Interviewer: The target is a Coat F domain-containing protein from Eubacteriales: MHMGKLTEMERLAIEEQLRAEELCARKVQLYMSVTRDPAVQSVLQQMAEKGQRHVSTLNGMLQDAGFNSSMAQH

The starting antibody Fv, numbered sequentially along each chain, is: VH: EVQLVQSGAEVKKPGASVKVSCKASGYTFTDHAIHWVRQAPGQGLEWIGGIVVVDGFTYYRRKFQGRVTMTADTSTSTVYMELSSLRSEDTAVYYCARLMVSDYEPRLVLDYWGQGTLVTVSS VL: DVQVTQSPSSLSASVGDRVTITCRSSQSLEFSPGQNFLSWYLHKPGKAPQLLIYDASTRASGVPDRFSGSGSGTDFTLTISSLQPEDFATYYCLQTRDSPWTFGQGTKVEIK

Co-folded model of the target and the binder:
């Protein structure tokens, strides 16, 4: 892959992954608000933190190639 | 516009139960959780617990465990909170409130609130 | 349980005054760098509580610019830069970092 360029298929794959991360993050938030078990809360917190890092990376790839994120483009 | 509309005031005797409703509108009901908070006369706000409305998963503050039940009816976009074995110290205004849900970052904050339901427990 | 203490418990002020309310937590409320599970609410008798600030410093939609929040970790501040007649109310902070969720005891802002 050439630096700073994405194929159309790679762009679509990144945008599909961003939607999946959004859906997961929205669900994790619900259960973080109703979980009492510290072990389960720790897992949910890790999922939320990983999701944020994945979104940052994927959006960075789109921005470096001159695209906006799927949430902003619609 | 997001709205949470609660049922009317209740007067109960000690030992009875009360069931307060909270009808939601203006948003996708199943995308959020609903939490309940109360305020006794002359006191501050106290969190009771919450429910994920899509599947009915609940969590209750320990002091209410065993006396409180929260349920959701997705066909009417309504959440219910039932508190049993009422005592005079349960006299309070009970609020339902919606959990904000962000696209990515968790906020864990209550963005819209119902108007409150006064429950009076007197002998 | 996480203890959250507000200061002062009450204050008297005039329209136009700058008002500062503090919220101190017994444990850090930081979830991730720059992200704190601390929110501020305004509450008037007979009305629903209203969200003002979340994530310590982010103003909720429709909340006037005179409201601002600051702080991180254990020490947080709500500031009203120029008090308006509609701002006389009781203010609460809420921590949601750890269960059970706990409110501060409240700060009543009264007209002088």
């Amino acid at each position: 892959m050439h630096m700073g360029k994405l194929t159309e298929m790679e762009r679509l794959a990144i945008e599909e992954q961003l939607r999946a991360e959004e859906l997961c993050a929205r669900k994790v938030q619900l259960y973080m608000s109703v979980t009492r078990d510290p072990a389960v809360q720790s897992v949910l917190q890790q999922m939320a933190e990983k999701g944020q890092r994945h979104v940052s990376t994927l959006n960075g790839m789109l921005q470096d190639a001159g695209f906006n994120s799927s949430m902003a483009q619609h | 516009e997001v709205q949470l509309v609660q049922s009317g005031a209740e007067v109960k005797k000690p030992g009875a139960s009360v069931k307060v409703s909270c009808k939601a509108s203006g948003y996708t009901f199943t995308d959020h959780a609903i939490h309940w908070v109360r305020q006794a006369p002359g006191q501050g706000l106290e969190w009771i617990g919450g429910i994920v409305v899509v599947d009915g998963f609940t969590y209750y503050r320990r002091k209410f465990q065993g006396r409180v039940t929260m349920t959701a009816d997705t066909s009417t976009s309504t959440v219910y909170m039932e508190l049993s074995s009422l005592r005079s110290e349960d006299t309070a205004v009970y609020y339902c409130a919606r959990l904000m849900v962000s696209d990515y970052e968790p906020r864990l904050v209550l963005d819209y609130w119902g108007q409150g339901t006064l429950v009076t427990v007197s002998s | 349980d996480v203890q959250v203490t507000q200061s002062p418990s009450s204050l008297s002020a005039s329209v136009g005054d700058r008002v500062t309310i503090t919220c101190r937590s017994s444990q850090s409320l930081e979830f991730s760098p720059g992200q704190n599970f601390l929110s501020w609410y305004l509450h008037k008798p007979g009305k629903a509580p209203q969200l003002l600030i979340y994530d310590a410093s982010t103003r909720a939609s429709g909340v006037p610019d005179r409201f601002s929040g600051s702080g991180s970790g254990t020490d947080f501040t709500l500031t009203i830069s120029s008090l308006q007649p509609e701002d006389f109310a009781t203010y609460y902070c809420l921590q949601t970092r750890d269960s059970p969720w706990t409110f501060g005891q409240g700060t009543k802002v009264e007209i002088k």

Designer: All structures and binding outcomes here are computed predictions, not measurements.

Interviewer: Heavy-chain H:Pro106 rests against the target's Gln29, Met32 and Ala48, and light-chain L:Phe31 against its Met32, Gln45 and Glu49. How would H:P106N with L:F31N change the interaction?

Designer: It would be expected to weaken it relative to the template, our best design so far. No reliable pose emerges, but polar asparagines may cover target Met32 poorly.

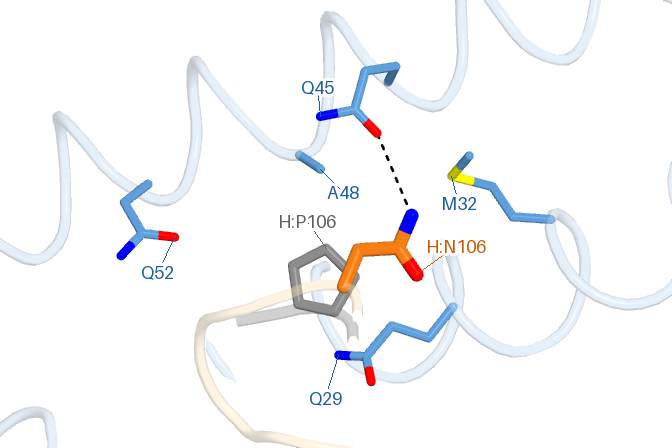
H:P106N, old side chain gray and new orange, with target Gln29, Met32 and Ala48 in blue. Here and below, any dashes link polar atoms that lie close in one sampled model; the text counts only contacts that most of the models share.

Interviewer: H:Leu99 touches target Leu30 and Ser33, and H:Tyr104 target Glu22 and Val55. How does H:L99V with H:Y104I change affinity?

Designer: It probably lowers it, by prediction. The mutant's placement is uncertain, though smaller side chains might leave gaps against the target's helices.

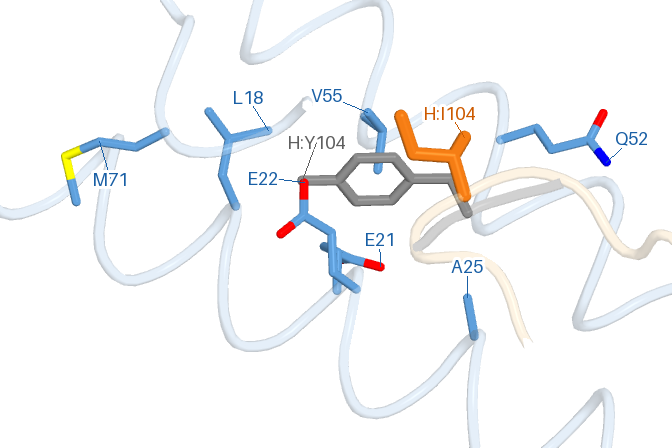
H:Y104I with target Glu22 and Val55.

Interviewer: At those same contacts, is H:L99I with H:Y104M predicted to strengthen or weaken binding?

Designer: To weaken it greatly, leaving no dependable structure. Both replacements are hydrophobic, so shape may matter at one or both sites.

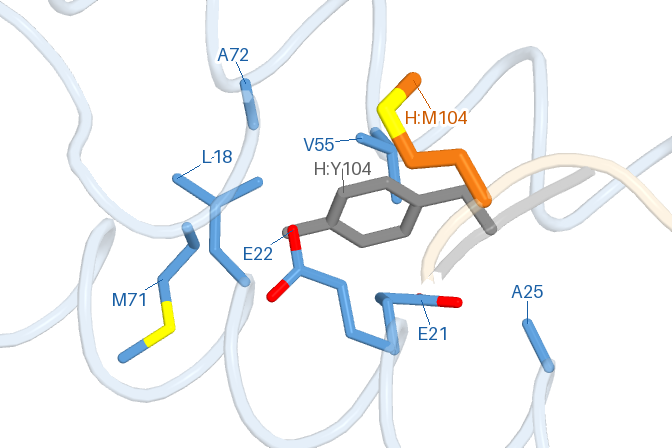
H:Y104M with target Glu22, Val55 and Met71.

Interviewer: H:Asp31 and H:His32 graze target Leu30, the H:Ser102 backbone hydrogen-bonds to target Gln29, and H:Leu108 meets target Met32 and Ser33. How would H:D31M, H:H32M, H:S102Q and H:L108N change the interaction?

Designer: They likely wouldn't change predicted binding, so the template stays. H:Met31 lies against target Leu23 and Arg26, and H:Asn108 bonds to the target's Ser33 backbone. H:Gln102 lets go of target Gln29, but the H:Asp103 backbone takes over. Gains and losses may cancel.

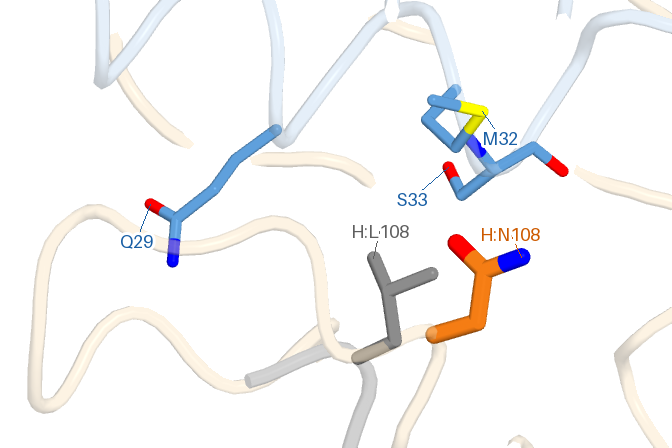
H:L108N with target Gln29, Met32 and Ser33.

Interviewer: H:Val101 leans on target Arg26, and H:Glu105 on target Gln52. How does H:V101E with H:E105Q change affinity?

Designer: It probably lowers computed affinity. Glutamate could in principle pair with that arginine, but there is no trustworthy pose to show a salt bridge or explain the loss.

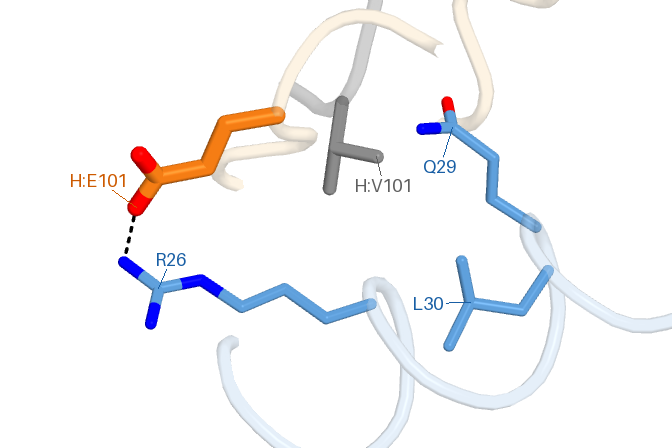
H:V101E with target Arg26, Gln29 and Leu30.

Interviewer: H:His35 hydrogen-bonds to target Ser33, while H:Arg107 only brushes target Gln29. Is H:H35Y with H:R107T predicted to strengthen or weaken binding?

Designer: To weaken it sharply. The new contacts are unresolved, but tyrosine may be too long to preserve histidine's bond.

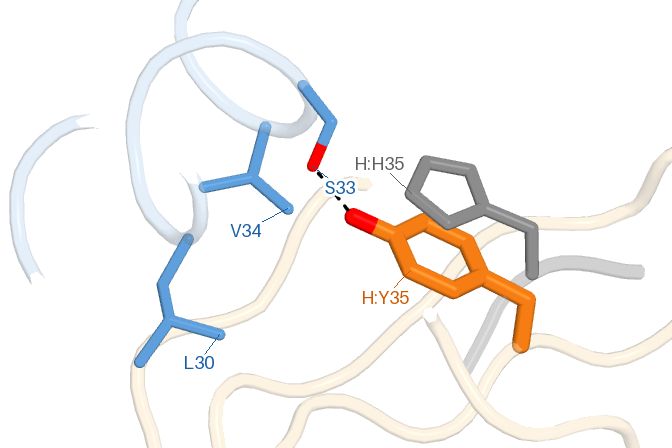
H:H35Y with target Leu30, Ser33 and Val34.

Interviewer: H:Ala33 skims target Leu30 and Ser33, where H:Leu99 sits; H:Gly50 skims target Val34; L:Phe31 covers target Met32. How would H:A33F, H:G50V, H:L99Y and L:F31T change the interaction?

Designer: They would weaken the modelled interaction. Without a settled pose, crowding around target Leu30 and Ser33 is only a plausible explanation.

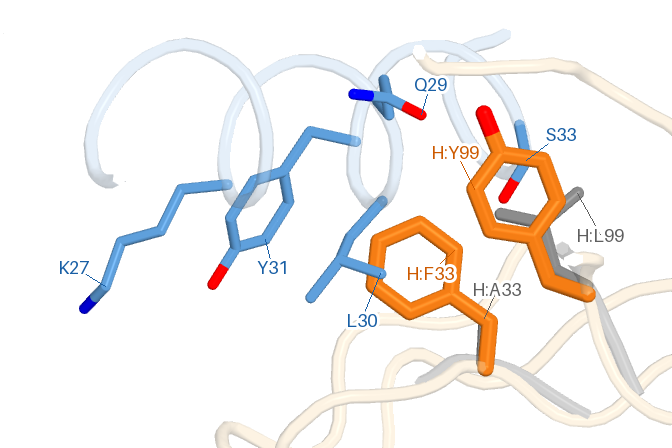
H:A33F and H:L99Y, laid onto the template's pose, with target Leu30 and Ser33.

Interviewer: H:Val52 contacts target Leu30, Tyr31 and Val34, and H:Tyr59 target Val34 and Arg36. How do H:V52S and H:Y59F, plus H:Y104R by target Glu22 and L:F31L by target Met32, change affinity?

Designer: Predicted affinity probably falls steeply. The mutant can't be placed reliably. Serine may give up useful hydrophobic contact, but any of these swaps could contribute.

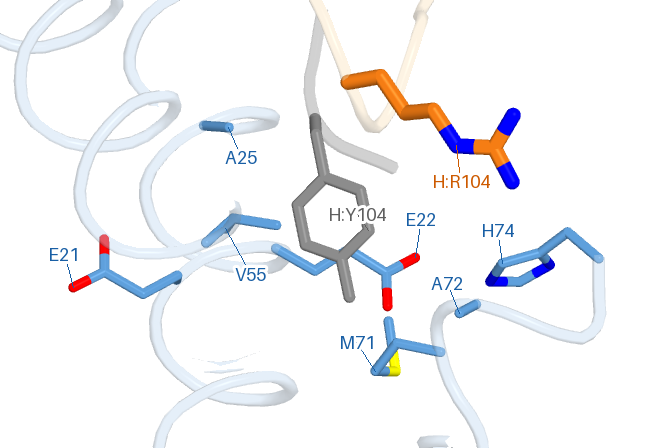
H:Y104R with target Glu21, Glu22 and Val55.

Interviewer: Back to H:Val101 on target Arg26 and L:Phe31 on target Met32. Is H:V101F with L:F31Y predicted to strengthen or weaken binding?

Designer: To weaken it. The geometry is uncertain; either the new ring or the added hydroxyl might fit poorly.

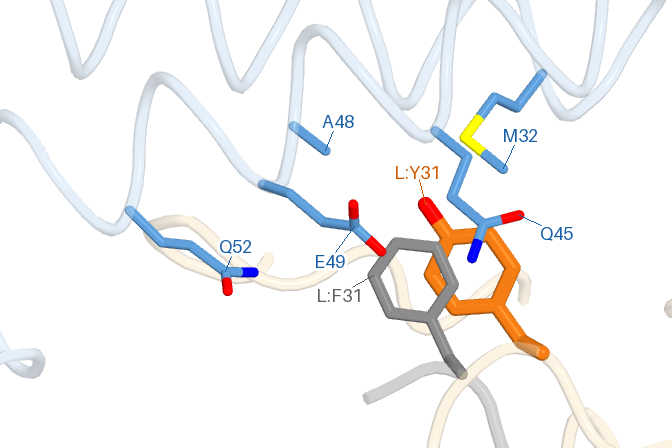
L:F31Y with target Met32, Gln45 and Glu49.

Interviewer: H:Phe57 touches target Tyr31 and Val34. H:Asp103 forms a salt bridge with target Arg26 but sits near the target's negative Glu22. How would H:F57I with H:D103N change the interaction?

Designer: Likely not at all in the predictions, so the template stands. H:Ile57 retains target Tyr31, and H:Asn103 hydrogen-bonds to target Arg26. Removing the repulsion may offset losing the salt bridge.

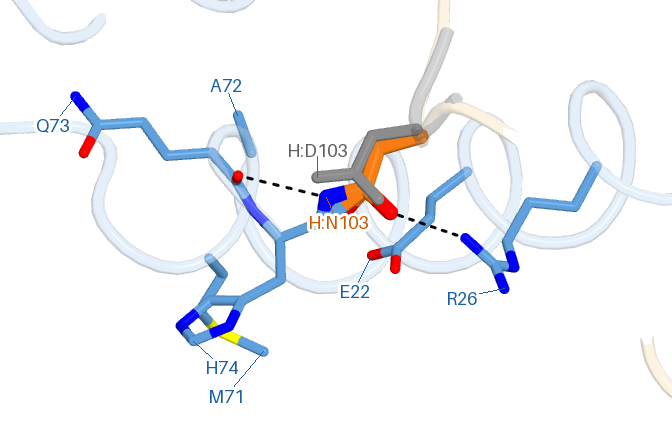
H:D103N with target Glu22 and Arg26.

Interviewer: H:Pro106 meets target Gln29, Met32 and Ala48, while H:Arg107 hardly reaches that glutamine. How does H:P106V with H:R107S change affinity?

Designer: It probably raises predicted affinity, and this becomes the template. H:Val106 fits against target Val28, Gln29 and Ala48. Target Gln29 gains a hydrogen bond with the H:Ser107 backbone and contact with H:Leu108, although H:Glu105 slips from target Gln52. Replacing rigid proline may let the loop settle against the helix.

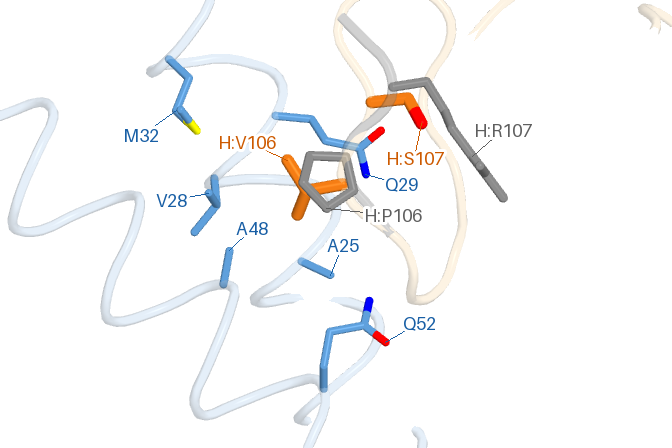
H:P106V and H:R107S with target Val28, Gln29 and Ala48.

Interviewer: H:Tyr59 lies on target Val34 and Arg36, and H:Glu105 now just grazes target Gln29 and Gln52. Is H:Y59L with H:E105L predicted to strengthen or weaken binding?

Designer: To strengthen it, so both swaps carry forward. H:Leu59 adds target Thr35 to its contacts, and the H:Tyr60 backbone bonds to target Arg36. H:Leu105 stays peripheral. A closer fit to the target's loop seems the likelier cause, though neither swap is isolated.

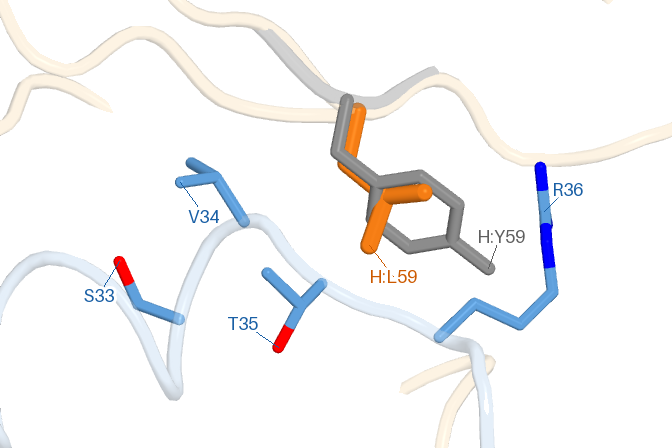
H:Y59L with target Val34, Thr35 and Arg36.

Interviewer: The H:Ser102 backbone bonds to target Gln29. L:Phe31 now covers target Met32, Gln45 and Ala48, its backbone bonding to that Gln45. How would H:S102Y with L:F31S change the interaction?

Designer: It would weaken it, as modelled. Both new residues make only glancing contact, and hydrogen bonds vanish between H:Ser107 and target Gln29 and between L:Arg97 and target Gln45. Serine is probably too small to replace the ring.

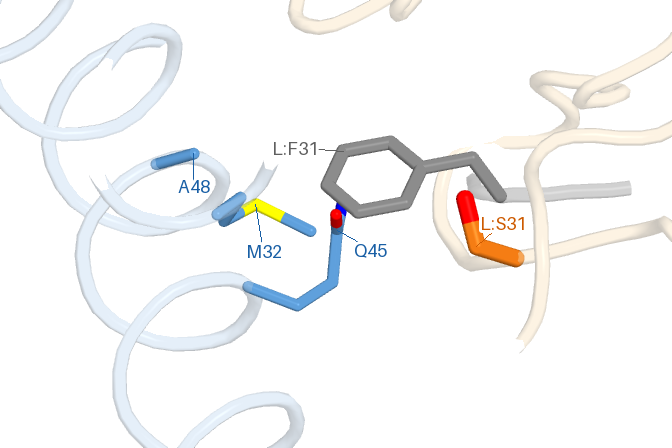
L:F31S with target Met32, Gln45 and Ala48.

Interviewer: H:Leu59 spans target Val34 to Arg36, and H:Tyr104 touches target Glu22, Val55 and Met71. How does H:L59I with H:Y104P change affinity?

Designer: It probably lowers computed affinity. H:Ile59 loses target Thr35, H:Pro104 keeps only target Val55, and a salt bridge from H:Asp31 to target Arg26 disappears. Isoleucine's branching or proline's constrained backbone may be responsible.

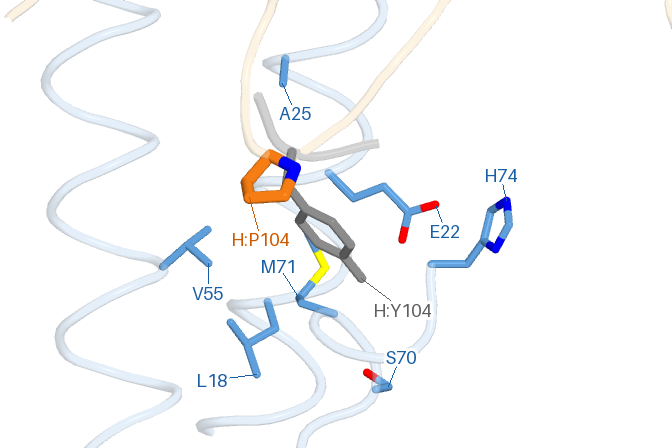
H:Y104P with target Glu22, Val55 and Met71.

Interviewer: H:Phe57 now touches target Val34, H:Asp103 pairs with target Arg26, H:Tyr104 keeps those same contacts, and L:Ser99 scarcely reaches target Arg36. Are H:F57I, H:D103N, H:Y104V and L:S99K together predicted to strengthen or weaken binding?

Designer: To strengthen it, giving a new template. L:Lys99 bonds to the backbone of target Met32 and Thr35 and lies along its Ser33 and Arg36. H:Ile57 touches target Tyr31 and Val34, H:Asn103 bonds to target Arg26, and H:Val104 keeps only target Val55. The first two swaps were neutral together earlier, so lysine is a plausible contributor, its amine suiting exposed carbonyls at a helix end. H:Y104V may also help.

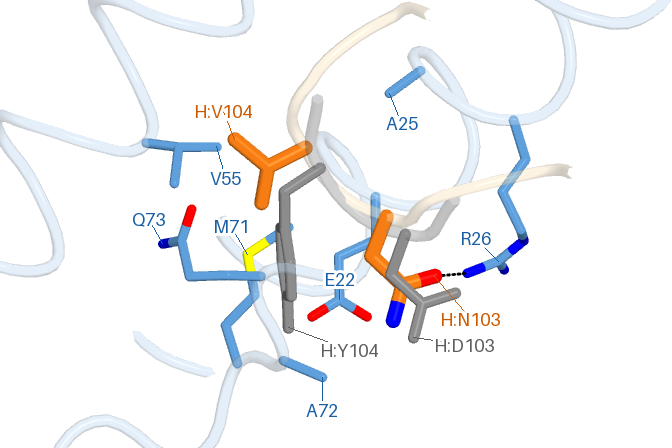
H:Y104V and H:D103N with target Glu22, Arg26 and Val55.

Interviewer: H:His35 bonds to target Ser33, H:Val101 meets target Arg26, H:Val104 meets target Val55, and L:Lys99 holds the target's backbone. How would H:H35W, H:V101S, H:V104Y and L:K99V change the interaction?

Designer: They would be expected to weaken it. H:Trp35 and L:Val99 lose their predecessors' hydrogen bonds, and H:Ser101 makes little contact. H:Tyr104 spreads over target Leu18, Glu21, Glu22 and Val55, apparently without compensating.

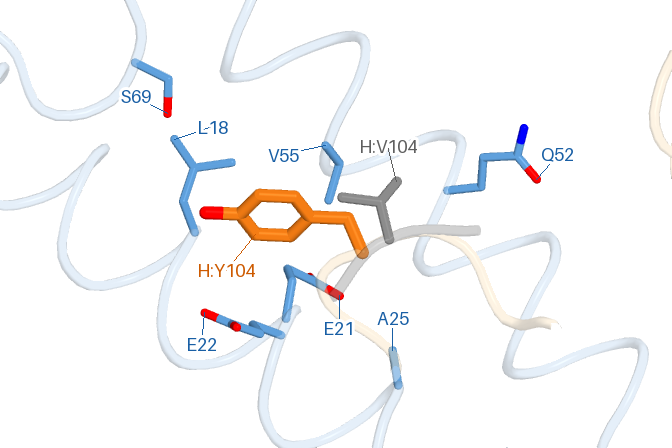
H:V104Y with target Leu18, Glu21, Glu22 and Val55.

Interviewer: Which design is best overall?

Designer: The one carrying H:F57I, H:Y59L, H:D103N, H:Y104V, H:E105L, H:P106V, H:R107S and L:S99K, predicted to bind far better than the start: VH: EVQLVQSGAEVKKPGASVKVSCKASGYTFTDHAIHWVRQAPGQGLEWIGGIVVVDGITLYRRKFQGRVTMTADTSTSTVYMELSSLRSEDTAVYYCARLMVSNVLVSLVLDYWGQGTLVTVSS VL: DVQVTQSPSSLSASVGDRVTITCRSSQSLEFSPGQNFLSWYLHKPGKAPQLLIYDASTRASGVPDRFSGSGSGTDFTLTISSLQPEDFATYYCLQTRDKPWTFGQGTKVEIK

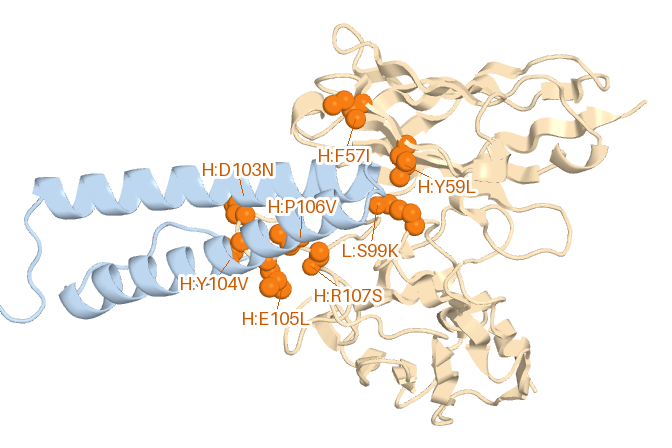
The final complex, target pale blue and binder pale orange, with side chains that differ from the start as orange spheres.

Interviewer: What does this target want from a binder?

Designer: The predictions favor aliphatic side chains along the target's Val28 to Arg36 stretch: H:Val52, H:Leu59, H:Leu99 and H:Val106, with H:Ile57 tolerated. They also favor H:Val101 against target Arg26 and L:Phe31 over target Met32.

Hydrogen bonds complete the modelled fit: H:His35 to target Ser33, H:Asp55 to target Tyr31, H:Ser102 to target Gln29, L:Arg97 to target Gln45, and L:Lys99 to the target's backbone. Neutral H:Asn103 suffices between target Glu22 and Arg26, and H:Val104 suggests a large ring is unnecessary there.

The predictions discourage larger rings at H:His35, and replacing H:Leu99, H:Val101 or L:Phe31, even with similar residues. Every such mutant fares worse, though each carries other swaps too, so these preferences remain inferences.